# Designing a nanobody against a TOBE domain-containing protein

The target is a TOBE domain-containing protein from Actinokineospora xionganensis.

Target sequence: AGFIGSPAMNLHAGTVAGDAVRLGGLDITLPRDTVAAIREQQLSTVTVGVRPESLTVVPSGAPDAFGVVVDLVEELGADALVHGHVAGENGDRLVIRVDGRTPPSLGQEVTVSVRDPEELHLFHPETGERLV

Starting nanobody, numbered sequentially rather than by an antibody scheme: EVQLVESGGGLVQPGGSLRLSCAASGRTSSDYFMGWYRQAPGKGRELVAGILDDTDKKGYADSVKGRFTISRDNAKNTLYLQMNSLRPEDTAVYYCAFRLFYSTGIYGTYKDYWGQGTLVTVSS

The two are predicted to dock like this:
Amino acid sequence: AGFIGSPAMNLHAGTVAGDAVRLGGLDITLPRDTVAAIREQQLSTVTVGVRPESLTVVPSGAPDAFGVVVDLVEELGADALVHGHVAGENGDRLVIRVDGRTPPSLGQEVTVSVRDPEELHLFHPETGERLV
Amino acid sequence: EVQLVESGGGLVQPGGSLRLSCAASGRTSSDYFMGWYRQAPGKGRELVAGILDDTDKKGYADSVKGRFTISRDNAKNTLYLQMNSLRPEDTAVYYCAFRLFYSTGIYGTYKDYWGQGTLVTVSS
């Protein structure tokens, strides 16, 4: 199942600040049950998981979005996987699933947002177990 | 410390071929992305070709597709760029770059390393 397709999830270290977690320099407000689980375990850092299909390329300048520089585009037919890194010095790796008809160009900077914060997966930074 | 040294540049006539090499030393097994970039006079540096380390998937800029081939030899820690059917607009300083991942457990940091460049001149 998961071994036949593309990587199942982007994994990123996230700093917890209040009700939010940082991804790509953007603070993303978390669902209440998720925040409660983090607070019960007194965590200040979590592992943030986001599937490539839960990230969306949006118009340049869109709010609540961050930049990603395209390293390579893996064409899958109707879809494509954009392999990139968060814009800026030493930015983290990211994989984004996009419509294959108009994939971005190699080296292009695209603007990316999390489609729905409910689609984020949070894990304990030491044990790797899912939070809530 | 990772050090990258490019070689193989030179003067070549249009339609000719060159093979660039990038020898890496001090490299760990934490590679993420290895690429060739070029910078023509008065222009910015552009990505020409790249390899993802974990999957060996390769990508090319539209301007070089079908003419350039990126490859690597892990035993020699060397990245190559085979450039065929060269055109005057391919004239540039070519740089190799490695984007490495340094782990501290589940997390880590990425760091970019660049070579000093090798000049390719395509002229009659």

All structures and binding changes below are computer predictions, not laboratory measurements.

1. The first variant carries Gly50Ser, Lys57Thr, Gly59His and Tyr107Asp, and is a much poorer predicted binder than the starting design, our initial reference. In the reference, CDR2's Lys57 forms a salt bridge with target Glu74, both glycines graze target Leu72, and CDR3's Tyr107 lies against target Ala13, Thr45, Thr47 and Pro125. The variant has no reliable modelled placement. Crowding near Leu72 and loss of the aromatic ring are both possible causes.

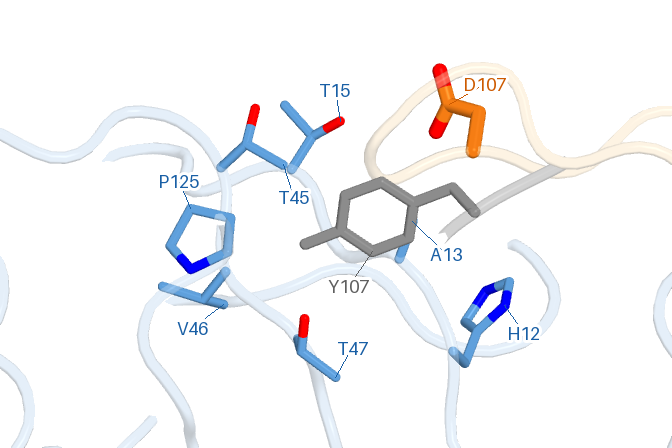
Tyr107Asp near target Ala13, Thr47 and Pro125, with the variant laid onto the reference pose (old side chain gray, new orange, target residues blue). In every panel, a dashed line is a polar contact in that particular model; a bond that most other predictions lack is treated as absent in the text.

2. Phe33Tyr, Leu52Ile, Arg99Leu and Asp112Asn together are predicted to destabilize the complex. The nanobody docks differently: residue 33, in CDR1, moves from target Asp71 to Leu72 and Arg93. In CDR3, Arg99 had rested on target His85 and hydrogen-bonded to the Gly91 backbone, whereas leucine, with no polar tip, only brushes target Val95. Ile52 and Asn112 pick up contacts, but these apparently do not compensate.

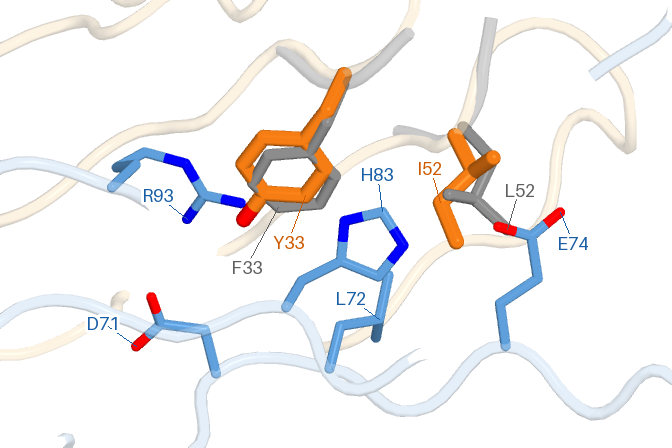
Leu52Ile and Phe33Tyr near target Asp71, Leu72, His83 and Arg93, with the old binder laid onto the new pose.

3. With Tyr32His and Leu52Ile, the nanobody is expected to be a far weaker binder, and its position becomes uncertain. In the reference, CDR1's Tyr32 hydrogen-bonds to target Asp71 and the Gly84 backbone while leaning on Arg93. CDR2's Leu52 covers target Leu72 and His83. The shorter histidine may not reach the same partners, although the isoleucine could also contribute.

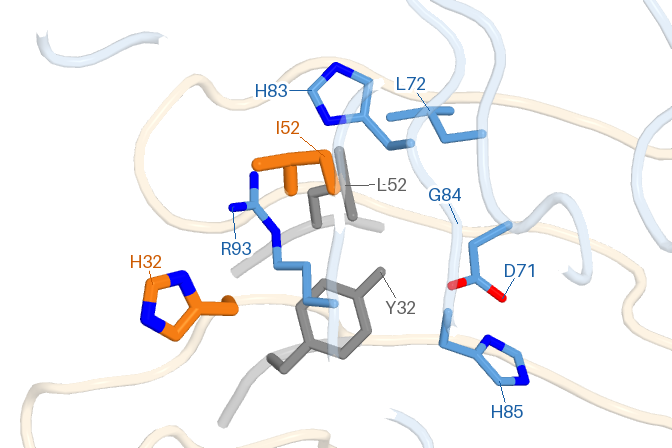
Leu52Ile and Tyr32His near target Asp71, Leu72, His83, Gly84 and Arg93.

4. Phe33Ser with Tyr107Leu gives a much poorer predicted binder, again without a dependable pose. Serine is too small to replace the ring that rests on target Asp71, and leucine lacks the hydroxyl available to Tyr107 for hydrogen bonding at target Thr47. Either loss could matter.

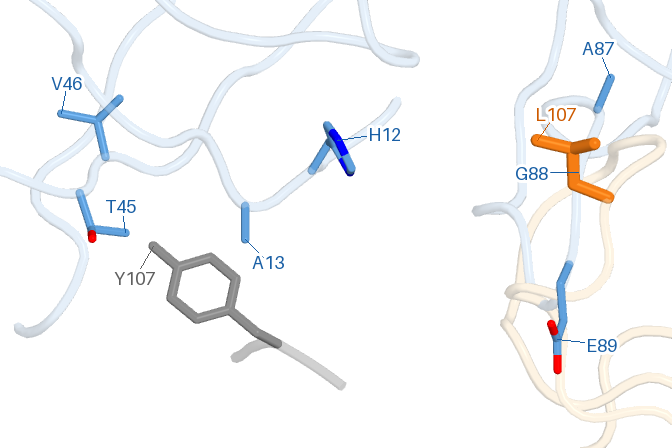
Tyr107Leu near target His12, Ala13 and Thr45, with the variant laid onto the reference pose.

5. The pair Tyr32Pro and Tyr107Lys is predicted to destabilize the complex. Neither new residue holds a consistent contact, so the nanobody loses tyrosine interactions both around target Asp71 and around target Thr47. Proline also restricts the backbone, which may reshape CDR1.

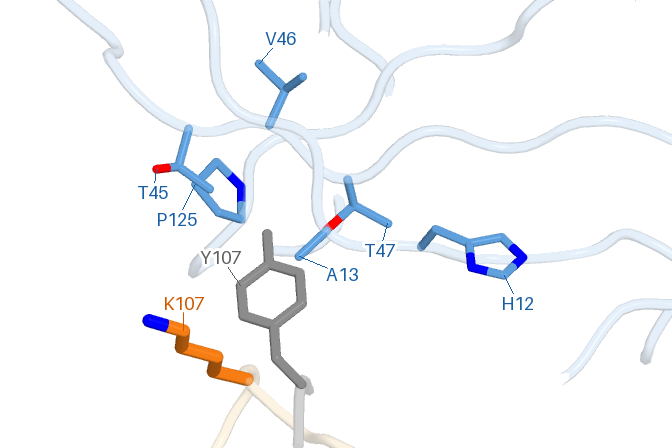
Tyr107Lys near target Ala13, Thr45, Thr47 and Pro125.

6. Combining Tyr32Phe, Phe33Leu, Asp54Leu and Ile106Leu is expected to make a far weaker binder, with no trustworthy docking arrangement. Phe32 lacks tyrosine's hydrogen-bonding hydroxyl, Leu33 removes the ring beside target Asp71, and Leu54 cannot form Asp54's salt bridge with target Arg93. Ile106 had only skimmed the target. Stripping polar groups from a charged patch is a plausible cause.

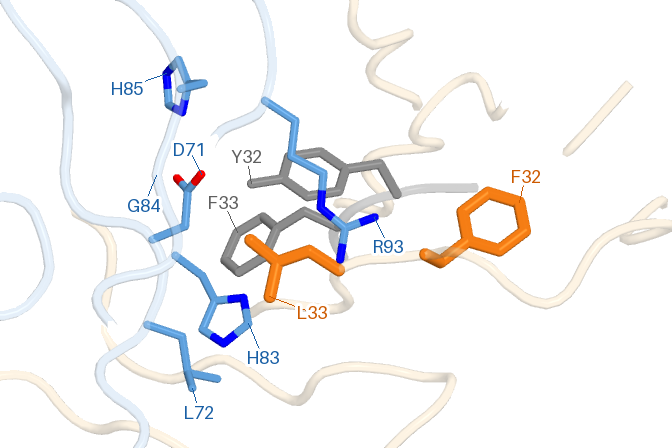
Tyr32Phe and Phe33Leu near target Asp71, Gly84 and Arg93.

7. The variant with Gly50Thr and Tyr110Phe is a poorer predicted binder. Thr50 gains a hydrogen bond to the backbone of target Asp71, but the pose shifts. In CDR3, Tyr110 had lain along target Asn90, Asp92 and Arg93, while Phe110 meets only Gly91. The nanobody also loses Asp54's salt bridge and Arg99's hydrogen bond. A new bond can evidently come at the expense of established ones.

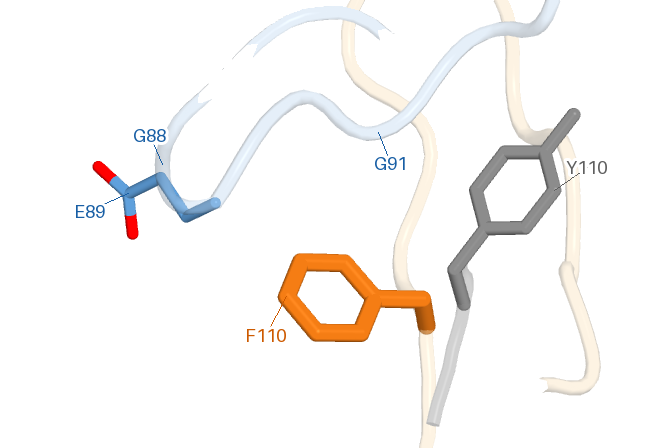
Tyr110Phe near target Glu89 and Gly91, with the old binder laid onto the new pose.

8. Lys58Arg and Arg99His are predicted to destabilize the complex severely, leaving the pose unresolved. The first mutation conserves charge at a CDR2 position that hardly meets the target. The second puts a shorter, mostly neutral residue where arginine reached target His85 and Gly91, making it the likelier cause.

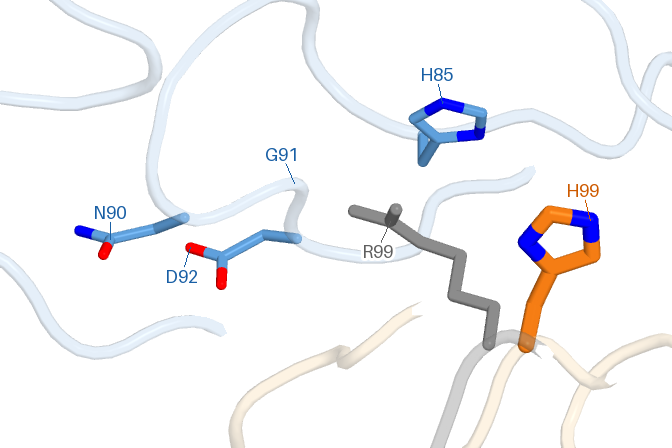
Arg99His near target His85, Asn90, Gly91 and Asp92.

9. Phe33Tyr plus Thr109Ile yields a poorer predicted binder. Tyr33 stays against target Asp71 and adds a hydrogen bond to its backbone, but neighbouring Tyr32 loses its bonds to target Asp71 and Gly84. CDR3's residue 109 has no lasting contact before or after. The added hydroxyl may disturb how the adjacent rings fit.

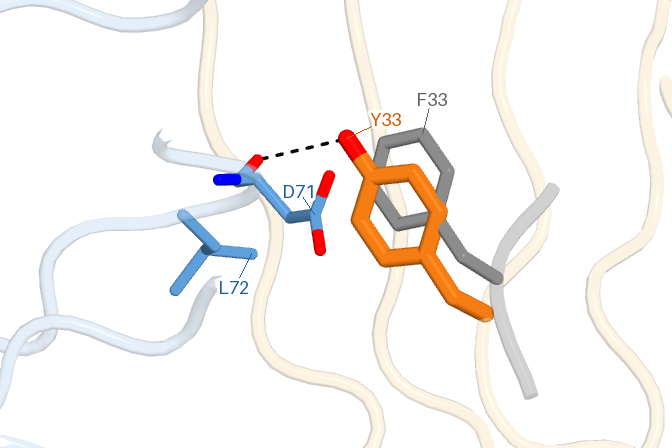
Phe33Tyr beside target Asp71 and Leu72.

10. With Lys57Leu and Ile106Leu, the nanobody is expected to be a stronger binder, and this variant becomes the reference. Leu57 still lies against target Leu72 and Glu74, though the salt bridge is gone. An exposed salt bridge often contributes little, and leucine may cover the nonpolar Leu72 better. The nanobody's Leu106 remains peripheral, near target Thr47, His124 and Pro125. Position 57 is therefore the likelier source of the gain, but neither mutation is tested alone.

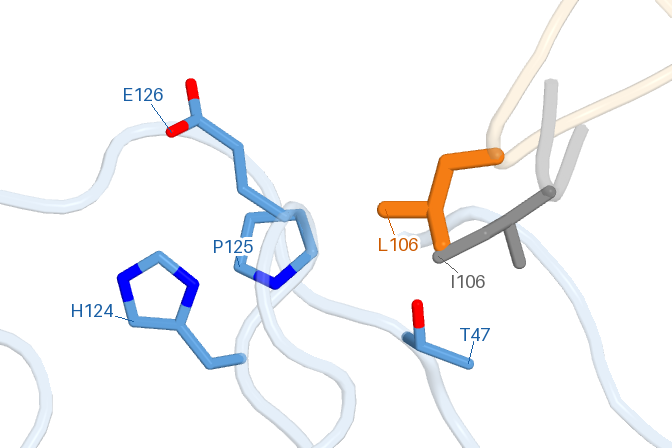
Ile106Leu near target Thr47, His124, Pro125 and Glu126.

11. Tyr32Gly, Leu52Ile, Tyr110Trp and Asp112Glu leave predicted binding about unchanged, so the reference stays. In this reference, Tyr32 simply rests on target Arg93, and glycine substitutes a backbone hydrogen bond to that residue. Ile52, Trp110 and Glu112 all keep their predecessors' partners. In this setting, even the loss of Tyr32 is tolerated.

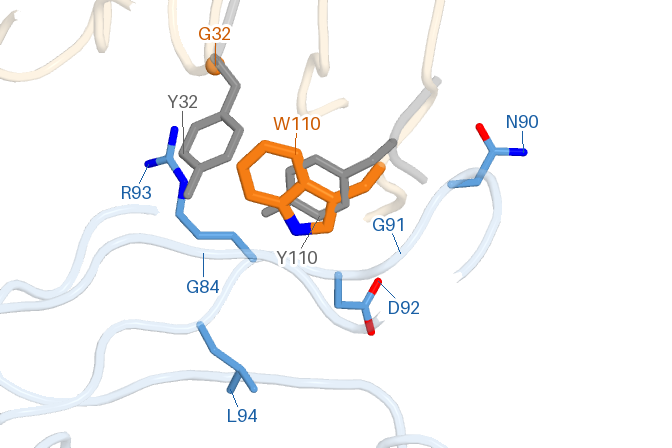
Tyr110Trp and Tyr32Gly near target Gly84, Asp92 and Arg93.

12. A much poorer predicted binder results from Gly50Asp, Leu57Met, Tyr107Val and Tyr110Pro. Met57 keeps leucine's contacts, and Val107 trades target Ala13 for Leu11, His12 and Thr47. Pro110 retains target Asp92 but loses Arg93. Asp50 brings a negative charge close to target Asp71, so repulsion may combine with a proline-distorted CDR3 to explain the drop.

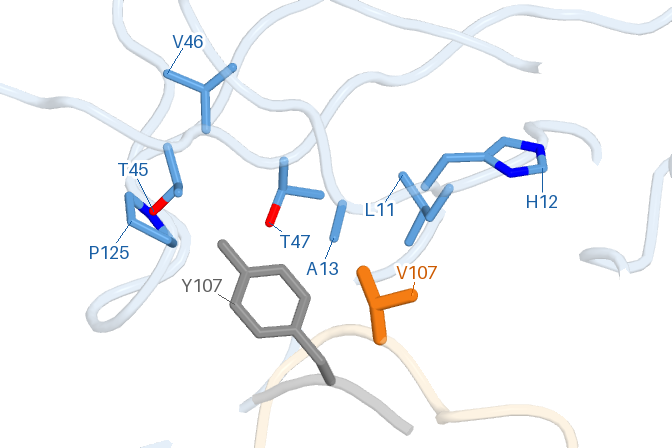
Tyr107Val near target Leu11, His12, Ala13 and Thr47.

13. Lys58Arg with Tyr110Leu is predicted to stabilize the complex, and both mutations carry forward. Arg58, like lysine, only grazes target Leu72. Leu110 keeps target Asp92 and Arg93, adds His85 and Gly91, and forms a main-chain hydrogen bond with Gly91. The nanobody's Arg99 exchanges its bond to Gly91 for a salt bridge with target Asp71, while Tyr32 meets Asp71 and Phe101 meets Arg93. Asp112 loses its backbone bond to target Asn90. Leucine probably lets CDR3 nestle closer to this target loop.

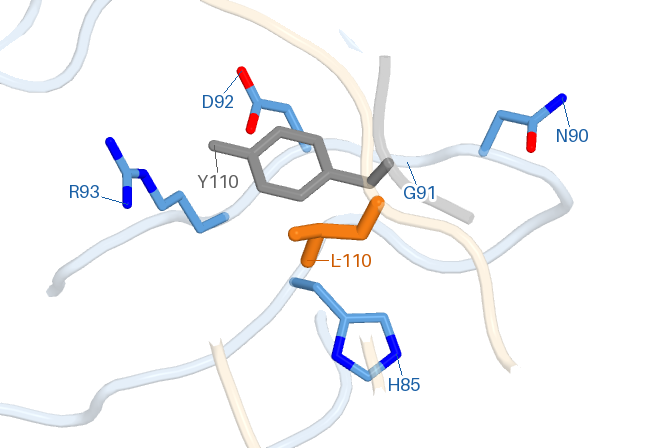
Tyr110Leu near target His85, Gly91, Asp92 and Arg93.

14. Phe33Leu and Thr109Ser are expected to give a weaker binder. Leu33 still touches target Asp71, but with a smaller side chain, and Ser109 gives up threonine's contact with target Asn90. The nanobody's Gly108 loses a backbone hydrogen bond to target Asp92, and its Leu47 and Leu106 lose contacts too. Asp54 and Arg99 gain polar interactions, so the contacts do not clearly explain the decline.

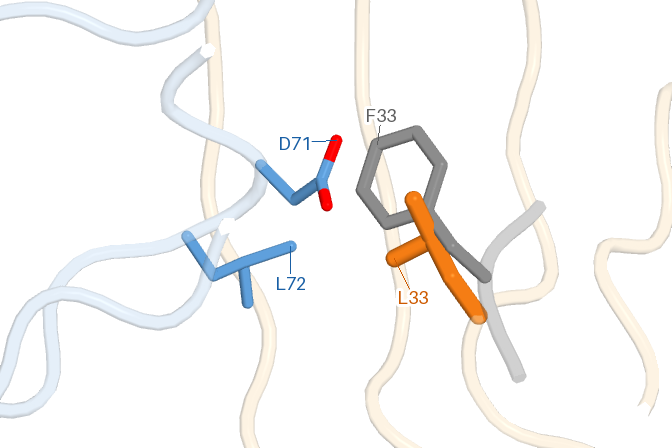
Phe33Leu beside target Asp71 and Leu72.

15. Thr28Ile, Asp31Val, Leu106Gly and Thr109Gly produce a better predicted binder, which becomes the reference. CDR1 positions 28 and 31 have no persistent contact in either form. Gly106 leaves target Thr47, and Gly109 only skims the target's Asn90 to Asp92 stretch. The nanobody's Tyr107 loses target His12 and Ala13, and Gly108 loses its bond to Asp92, but Leu110 gains a main-chain hydrogen bond with target Asn90. The glycines may free CDR3 to fit that loop, though no single mutation can be credited.

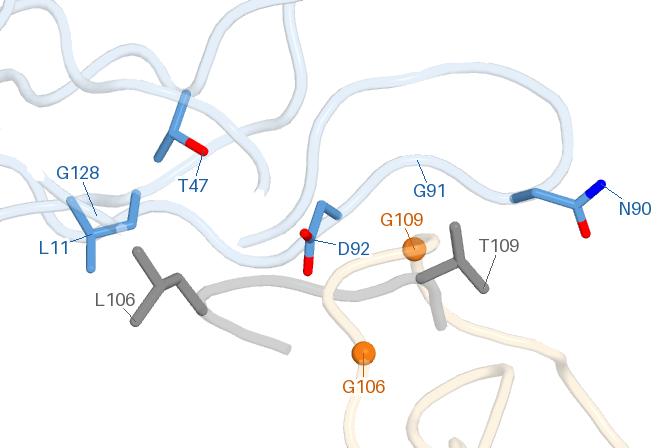
Thr109Gly and Leu106Gly near target Thr47, Asn90, Gly91 and Asp92.

Variant 15 is the best design overall, a far better predicted binder than the start, with a confidently modelled interface. It carries Thr28Ile, Asp31Val, Lys57Leu, Lys58Arg, Ile106Gly, Thr109Gly and Tyr110Leu.

Final sequence: EVQLVESGGGLVQPGGSLRLSCAASGRISSVYFMGWYRQAPGKGRELVAGILDDTDLRGYADSVKGRFTISRDNAKNTLYLQMNSLRPEDTAVYYCAFRLFYSTGGYGGLKDYWGQGTLVTVSS

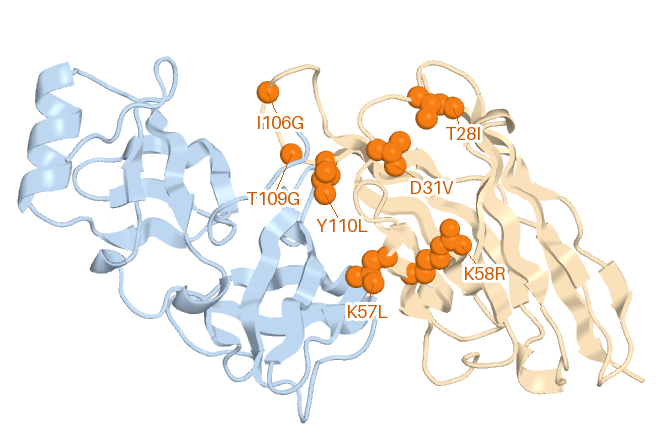
The final complex, with the target pale blue, the binder pale orange and side chains that differ from the start as orange spheres.

What does this target want? The predictions favor a binder that surrounds target Asp71 and Arg93 with aromatic rings and complementary charges. On the nanobody, that means Phe33 and Arg99 at Asp71, Asp54 and Phe101 at Arg93, and Tyr32 touching both, although one variant does without that tyrosine. Target Leu72 suits aliphatic side chains at nanobody positions 52 and 57, and a salt bridge to Glu74 appears dispensable. Framework Leu47 adds contact with target Asp71, Leu106 and Gly107.

Along the target's Asn90 to Asp92 loop, the predictions favor main-chain pairing, with leucine at nanobody position 110 and flexible glycines at 106 and 109. The nanobody's Tyr107 ends up against target Leu11.

The changes to avoid are replacements of the nanobody's Phe33, Arg99 or Tyr107, and added side chains at Gly50, especially an acidic one near target Asp71. Every variant with such a change is a poorer predicted binder, though each also carries other mutations, so these cautions remain inferences.